The target is a transcriptional repressor of the CopY family from Pseudomonadota. Its site is a largely helical surface on which aliphatic and aromatic side chains lie alongside charged and polar ones. The binder is a helical miniprotein of 66 residues.

Target sequence: MLELAVLEGLWGHGGRDAKSVHAEIGVRRGISLNTVQSTLERLFRKGLLRREKVSHAYLYSPALQRKELMERLIGDVVETFSDGRPEPMLAAFVDLAARVDEENLARLERLLAERRAQGAEDAP

Starting binder sequence: SAEEFERLMLRLLMNRDDIDAVVASYAEMRRVARESGDEALRDALAIAQIFYGLFRRAAEERRRRQ

Predicted structure:
């Protein structure tokens, strides 16, 4: 929950330090600076943020744009549930998700609908 | 709106191991897509429904393993 709010506060901006993020997002939500700092560190460890040390503070910026985060998250889900067996379908699913927009969403829906129909045949 | 739906989809995906967050996010996505009347959001909801079903099933399996 807080992780996405922090990312939303960083997309479209230059690098920002923890105090700046806290002032924009944390104060309104009643969240401490320490909580914002730990959230930024967690996002950095996940590869979702970059950071640069400037003087005595880190400036955080997104490592991924919003589209790229969506692609990564969808890819993670597909990998988790595919068991690796339907490799060509997995690759097609990831490729379609990588181009998320209205047309690609429609294509993804059709692909997943085909997979659901095939899964119903395979399901006991 | 489309921006609100996108935030909810990211929330669904980021919190996929938290079944309460999954249920809540999907419920809001249904509401936003239905109220918008936007065909693109209804198509996106179909995708969200598939992810929702996967996450629900995984949560049920985790409970049974314990």
């Amino acid at each position: 929950m807080l992780e996405l709010a922090v990312l939303e506060g960083l997309w479209g901006h230059g690098g920002r330090d923890a105090k700046s993020v806290h002032a924009e997002i944390g104060v309104r939500r009643g969240i401490s600076l320490n909580t914002v700092q730990s959230t930024l560190e967690r996002l950095f460890r996940k590869g979702l943020l970059r950071r640069e040390k400037v003087s005595h503070a880190y400036l955080y910026s997104p490592a991924l744009q919003r589209k790229e985060l969506m692609e990564r998250l969808i890819g993670d889900v597909v990998e988790t549930f595919s068991d690796g067996r339907p490799e060509p379908m997995l690759a097609a699913f990831v490729d379609l998700a990588a181009r998320v927009d209205e047309e690609n969403l429609a294509r993804l829906e059709r692909l997943l609908a085909e997979r659901r129909a095939q899964g119903a045949e395979d399901a006991p | 709106s489309a921006e609100e739906f996108e935030r909810l989809m990211l929330r669904l995906l980021m919190n996929r191991d938290d079944i309460d967050a999954v249920v809540a996010s999907y419920a809001e996505m249904r509401r936003v897509a239905r109220e918008s009347g936007d065909e693109a959001l209804r198509d996106a909801l179909a995708i969200a429904q598939i992810f929702y079903g996967l996450f629900r099933r995984a949560a049920e399996e985790r409970r049974r393993r314990q």

Each step makes one mutation in the binder and compares the result with the best design so far. All structures and outcomes here are computed, and none is measured in the laboratory.

The first step, A40E, replaces an alanine in the binder's third helix that rests against target E102. The prediction is essentially unchanged, and the starting design stays. The glutamate finds no steady partner, which suggests that the original contact matters little.

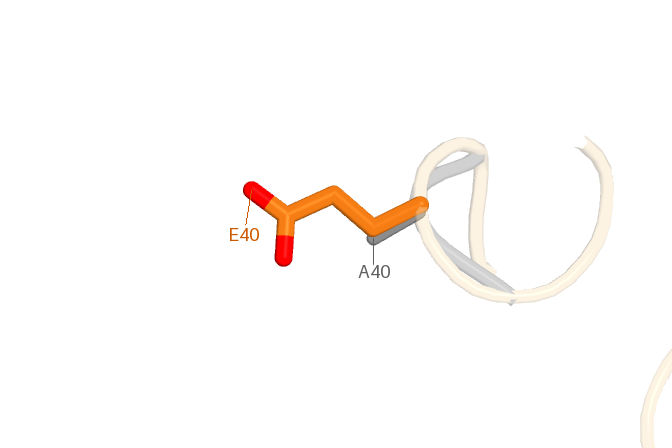
A40E, with the old side chain gray and the new one orange; target residues, blue in the close-ups, are too distant to appear here. Each close-up shows one of several predicted models, with close polar atoms joined by dashes; the discussion ignores those that don't recur across predictions.

L54K puts lysine in place of a third-helix leucine that touches target F81. The variant comes out behind in the prediction and is set aside. It has no reliably modelled placement on the target, plausibly because a charge is costly to bury beside an aromatic ring.

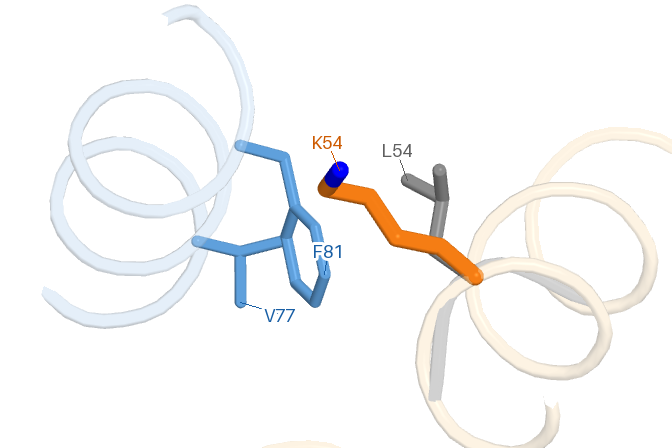
L54K, overlaid on the earlier pose, with target V77 and F81.

In the first helix, L13N changes a leucine lying against target L73. This is predicted to weaken binding greatly, so leucine stays. The complex becomes uncertain; an amide probably gives up water here without gaining a hydrogen bond in return.

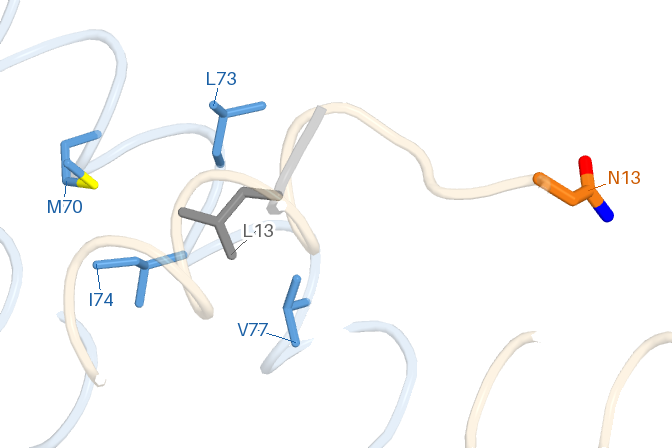
L13N, overlaid on the earlier pose, with target M70, L73, I74 and V77.

M14A shortens the neighbouring methionine, which reaches target E3, L4, L7 and L73. Predicted binding weakens, and the mutation is dropped. No dependable pose emerges, perhaps because a methyl group cannot span the space between these residues.

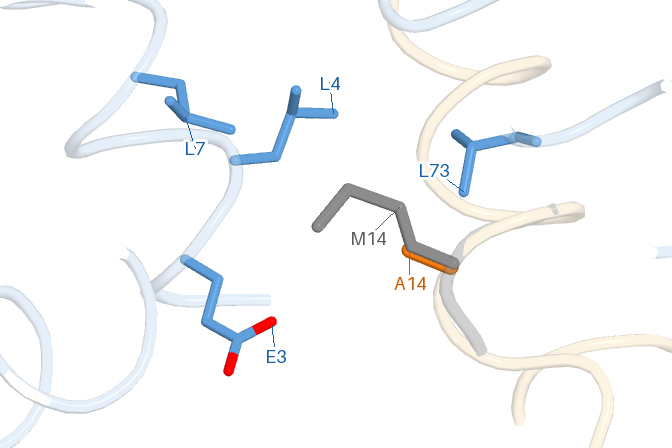
M14A, overlaid on the earlier pose, with target E3, L4, L7 and L73.

L13V returns to the binder leucine beside target L73. Valine falls far behind in the prediction and is discarded, leaving no trustworthy pose. Since asparagine also loses, the position seems to need leucine's reach and shape as well as its hydrophobicity.

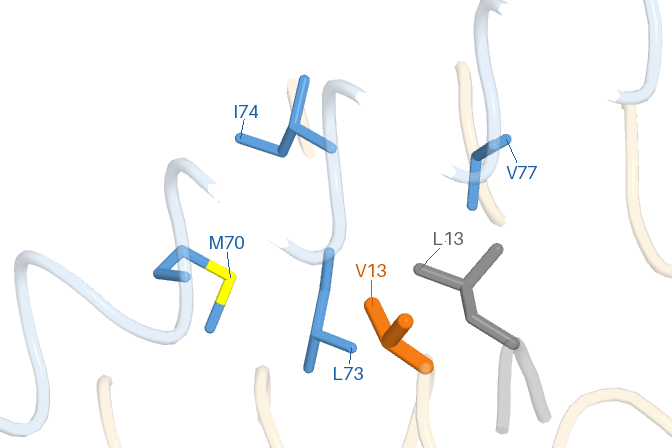
L13V beside target M70, L73, I74 and V77.

R7E reverses the charge of a first-helix arginine that leans on target E8. The computed result is about level, and arginine is retained. Two like charges now sit close together, a repulsion that surrounding water may soften.

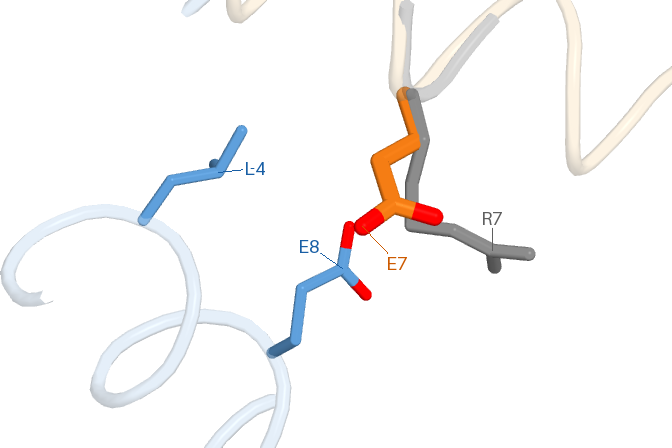
R7E with target L4 and E8.

R42L replaces a third-helix arginine that has no steady contact with the target. It comes out ahead in the prediction and becomes the best design so far. The leucine lies against target R107, binder R34 and E39 gain salt bridges to target D101 and R107 respectively, and binder A46 meets target L108. Removing a positive charge near the target arginine may let this region settle closer.

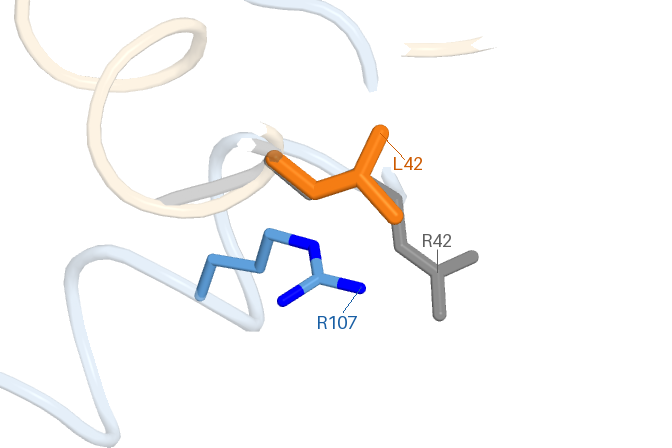
R42L with target R107, the old binder overlaid on the new pose.

A58M lengthens an alanine late in the third helix that touches target F81. Predicted binding hardly moves, so alanine stays. The methionine only grazes target T80, and binder L54 loses contact with target F93; the added length appears to find nothing to fill.

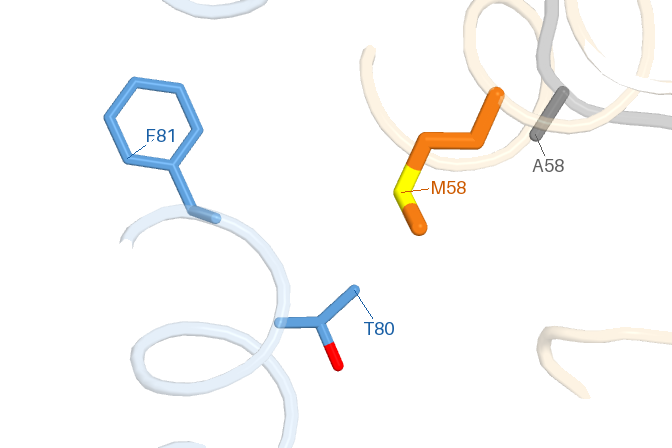
A58M near target T80 and F81.

D43A removes a third-helix carboxylate that forms salt bridges with target R107 and R110 and touches target L111. The two designs finish about even in the prediction, and aspartate is kept. Alanine still meets target R107, binder I47 shifts from target L111 to L108, and binder N15 and R34 lose polar contacts. The salt bridges may be worth little once the cost of shedding water is paid.

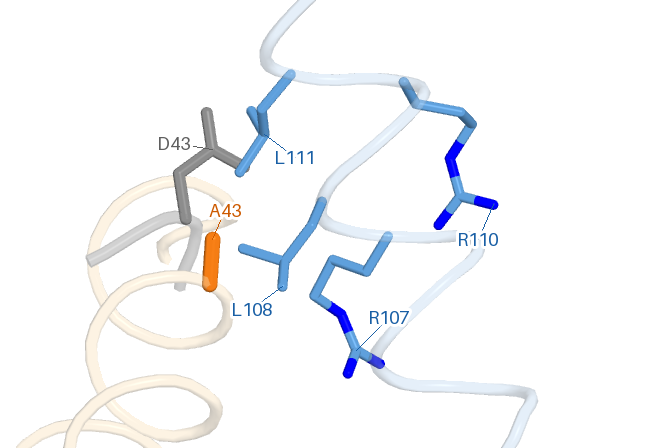
D43A with target R107, L108, R110 and L111.

L42Y exchanges the recently introduced leucine, which contacts target R107, for tyrosine. A large loss of binding is predicted, and leucine remains. The binder can no longer be placed with confidence. Taken with the original arginine, this suggests that the position suits a compact nonpolar group.

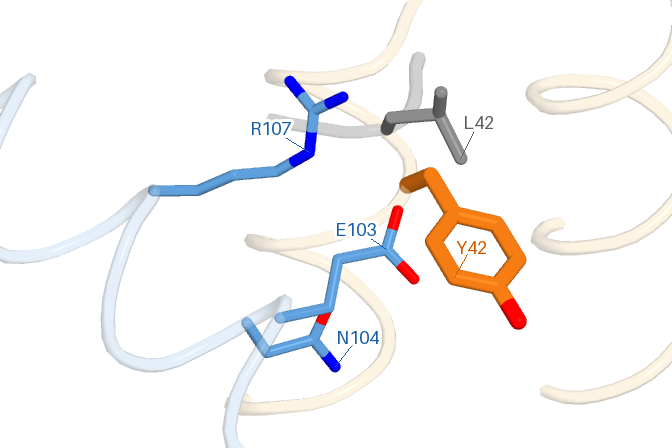
L42Y, overlaid on the earlier pose, with target E103, N104 and R107.

L45W enlarges a third-helix leucine that just brushes target N104. The prediction shows no real difference, and the mutation is left out. Tryptophan makes fuller contact with that asparagine, but binder R34, I47 and L54 each lose a contact, which may cancel the benefit.

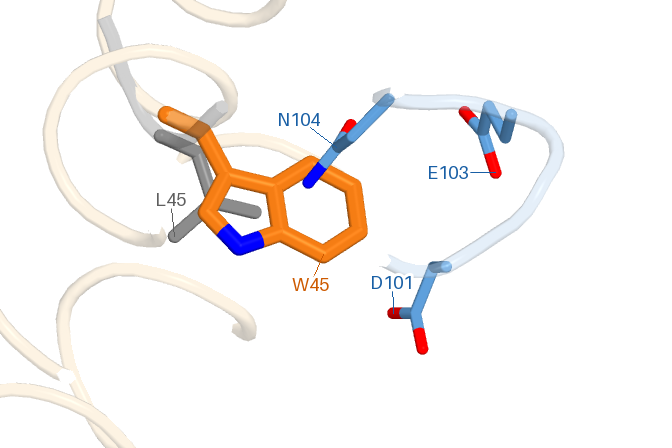
L45W near target D101, E103 and N104.

R16P alters the loop after the binder's first helix, where arginine rests on target V77. The variant comes out far behind in the prediction and is dropped. Its docking is unresolved; proline may distort the loop by restricting the backbone, besides removing the arginine's contact.

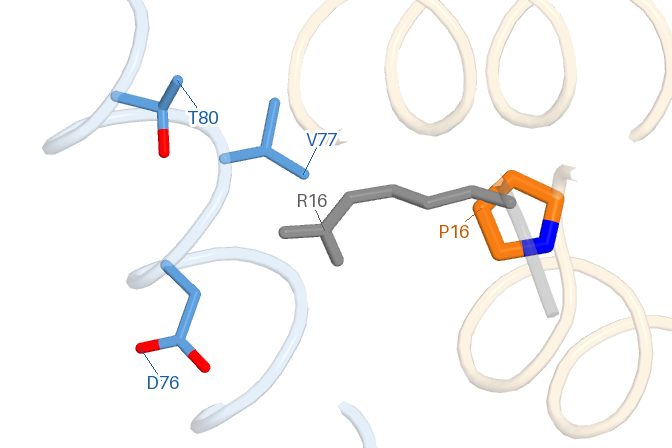
R16P with target D76, V77 and T80.

I50G strips the side chain from a third-helix isoleucine that contacts target F93, A97 and L108. The mutation is predicted to strengthen binding and is carried forward with R42L. Glycine only skims target F93 and A97, while binder F51 regains a contact with target F93 that was lost with R42L. Glycine usually destabilizes helices, so the likely explanation is relief of crowding that lets the neighbouring ring approach.

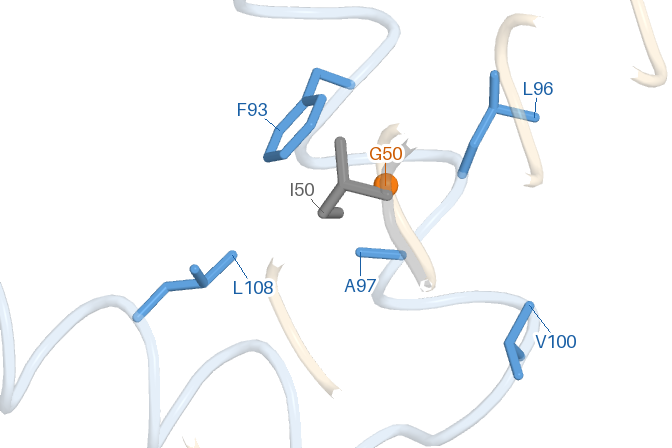
I50G among target F93, L96, A97, V100 and L108.

L54Q changes a leucine that by now touches target F81, M89, A92, F93 and L96. Modelled binding drops sharply, so leucine is retained. No clear pose is found. As with lysine, a polar end group seems ill suited to this hydrophobic cluster.

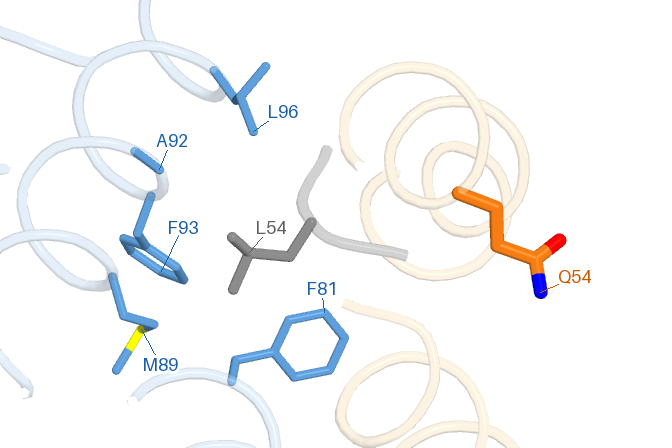
L54Q, overlaid on the earlier pose, with target F81, M89, A92, F93 and L96.

F55V trims the adjacent phenylalanine, which lies across target V77 and F81. It trails by a wide margin in the prediction and is not kept. The arrangement of the chains becomes doubtful, probably because valine cannot cover the surface that the ring does.

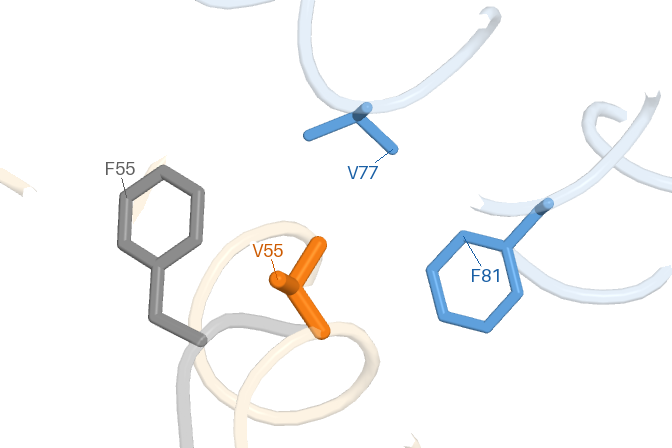
F55V with target V77 and F81.

E6Y replaces a first-helix glutamate in glancing contact with target R66 and M70. Binding is predicted to be much weaker, and glutamate stays. There is no reliable pose to inspect, and such light original contacts do not explain the size of the loss.

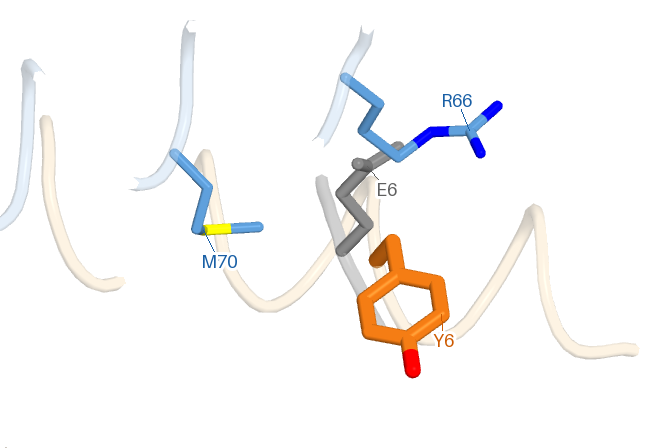
E6Y near target R66 and M70.

Q49T shortens a third-helix glutamine that touches target V100 and hydrogen-bonds to target N104. Threonine comes out ahead in the prediction and joins the best design so far. It sits against target A97 and V100 without the hydrogen bond, suggesting that a close fit is worth more here than a flexible polar link.

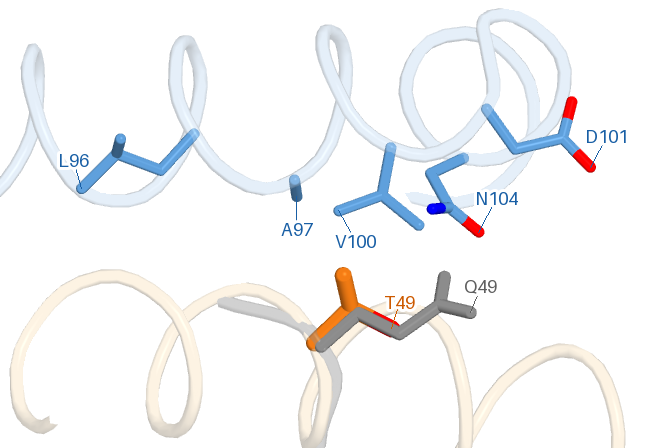
Q49T with target L96, A97, V100, D101 and N104.

M14Y puts tyrosine in place of the methionine, which at this stage contacts target L4 and L73. Predicted binding strengthens, and the mutation is kept. Tyrosine preserves both contacts, adds target L48 and E3, and hydrogen-bonds to that glutamate; binder R16 also returns to target V77. Together with the alanine result, this points to a space that rewards a large side chain, with a polar partner at its edge.

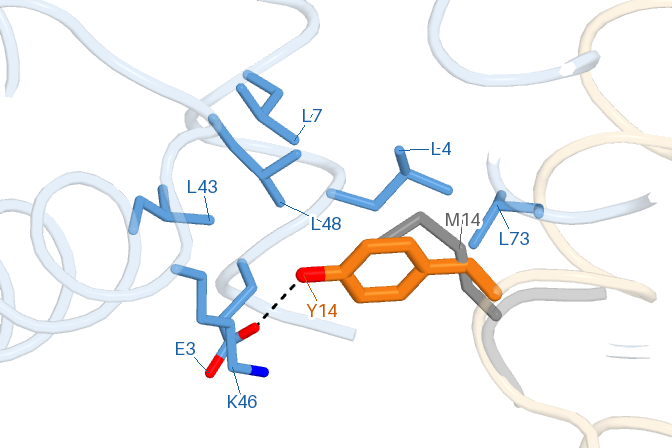
M14Y among target E3, L4, L7, L43, K46, L48 and L73.

F51V reduces a third-helix phenylalanine that meets target I74, V77 and F93. The prediction puts it far behind, and phenylalanine stays. No convincing complex is modelled, presumably because valine is too short to bridge these target residues.

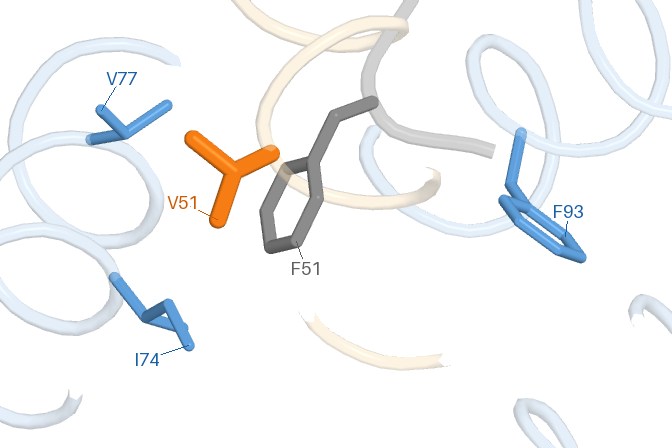
F51V with target I74, V77 and F93.

The best design overall carries M14Y/R42L/Q49T/I50G. It comes out far ahead of the start in the prediction, and its interface is modelled with confidence.

Final binder sequence: SAEEFERLMLRLLYNRDDIDAVVASYAEMRRVARESGDEALLDALAIATGFYGLFRRAAEERRRRQ

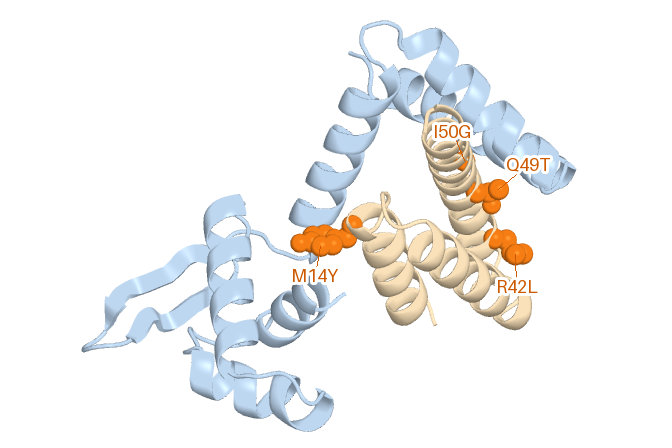
The final complex, with the target pale blue, the binder pale orange and the side chains that differ from the start as orange spheres.

Against this target, the predictions favor a hydrophobic face built from the binder's first and third helices. It needs leucine at 13 against target L73 and I74, phenylalanines at 51 and 55 over the patch around target V77, F81 and F93, and leucine at 54 among target F81, M89, A92 and F93. Binder position 14 does best with tyrosine, which combines bulk with a hydrogen bond to target E3.

Along the target's stretch from F93 to L108, smaller binder side chains are favored: glycine at 50, threonine at 49 and leucine at 42. Salt bridges line this region, although those of binder D43 appear dispensable, and the mutations tried at binder positions 7, 40, 45 and 58 make little difference. The predictions argue against polar or shortened side chains at binder positions 13 and 54, valine at 51 or 55, alanine at 14, tyrosine at 6 or 42, and proline in the loop at 16.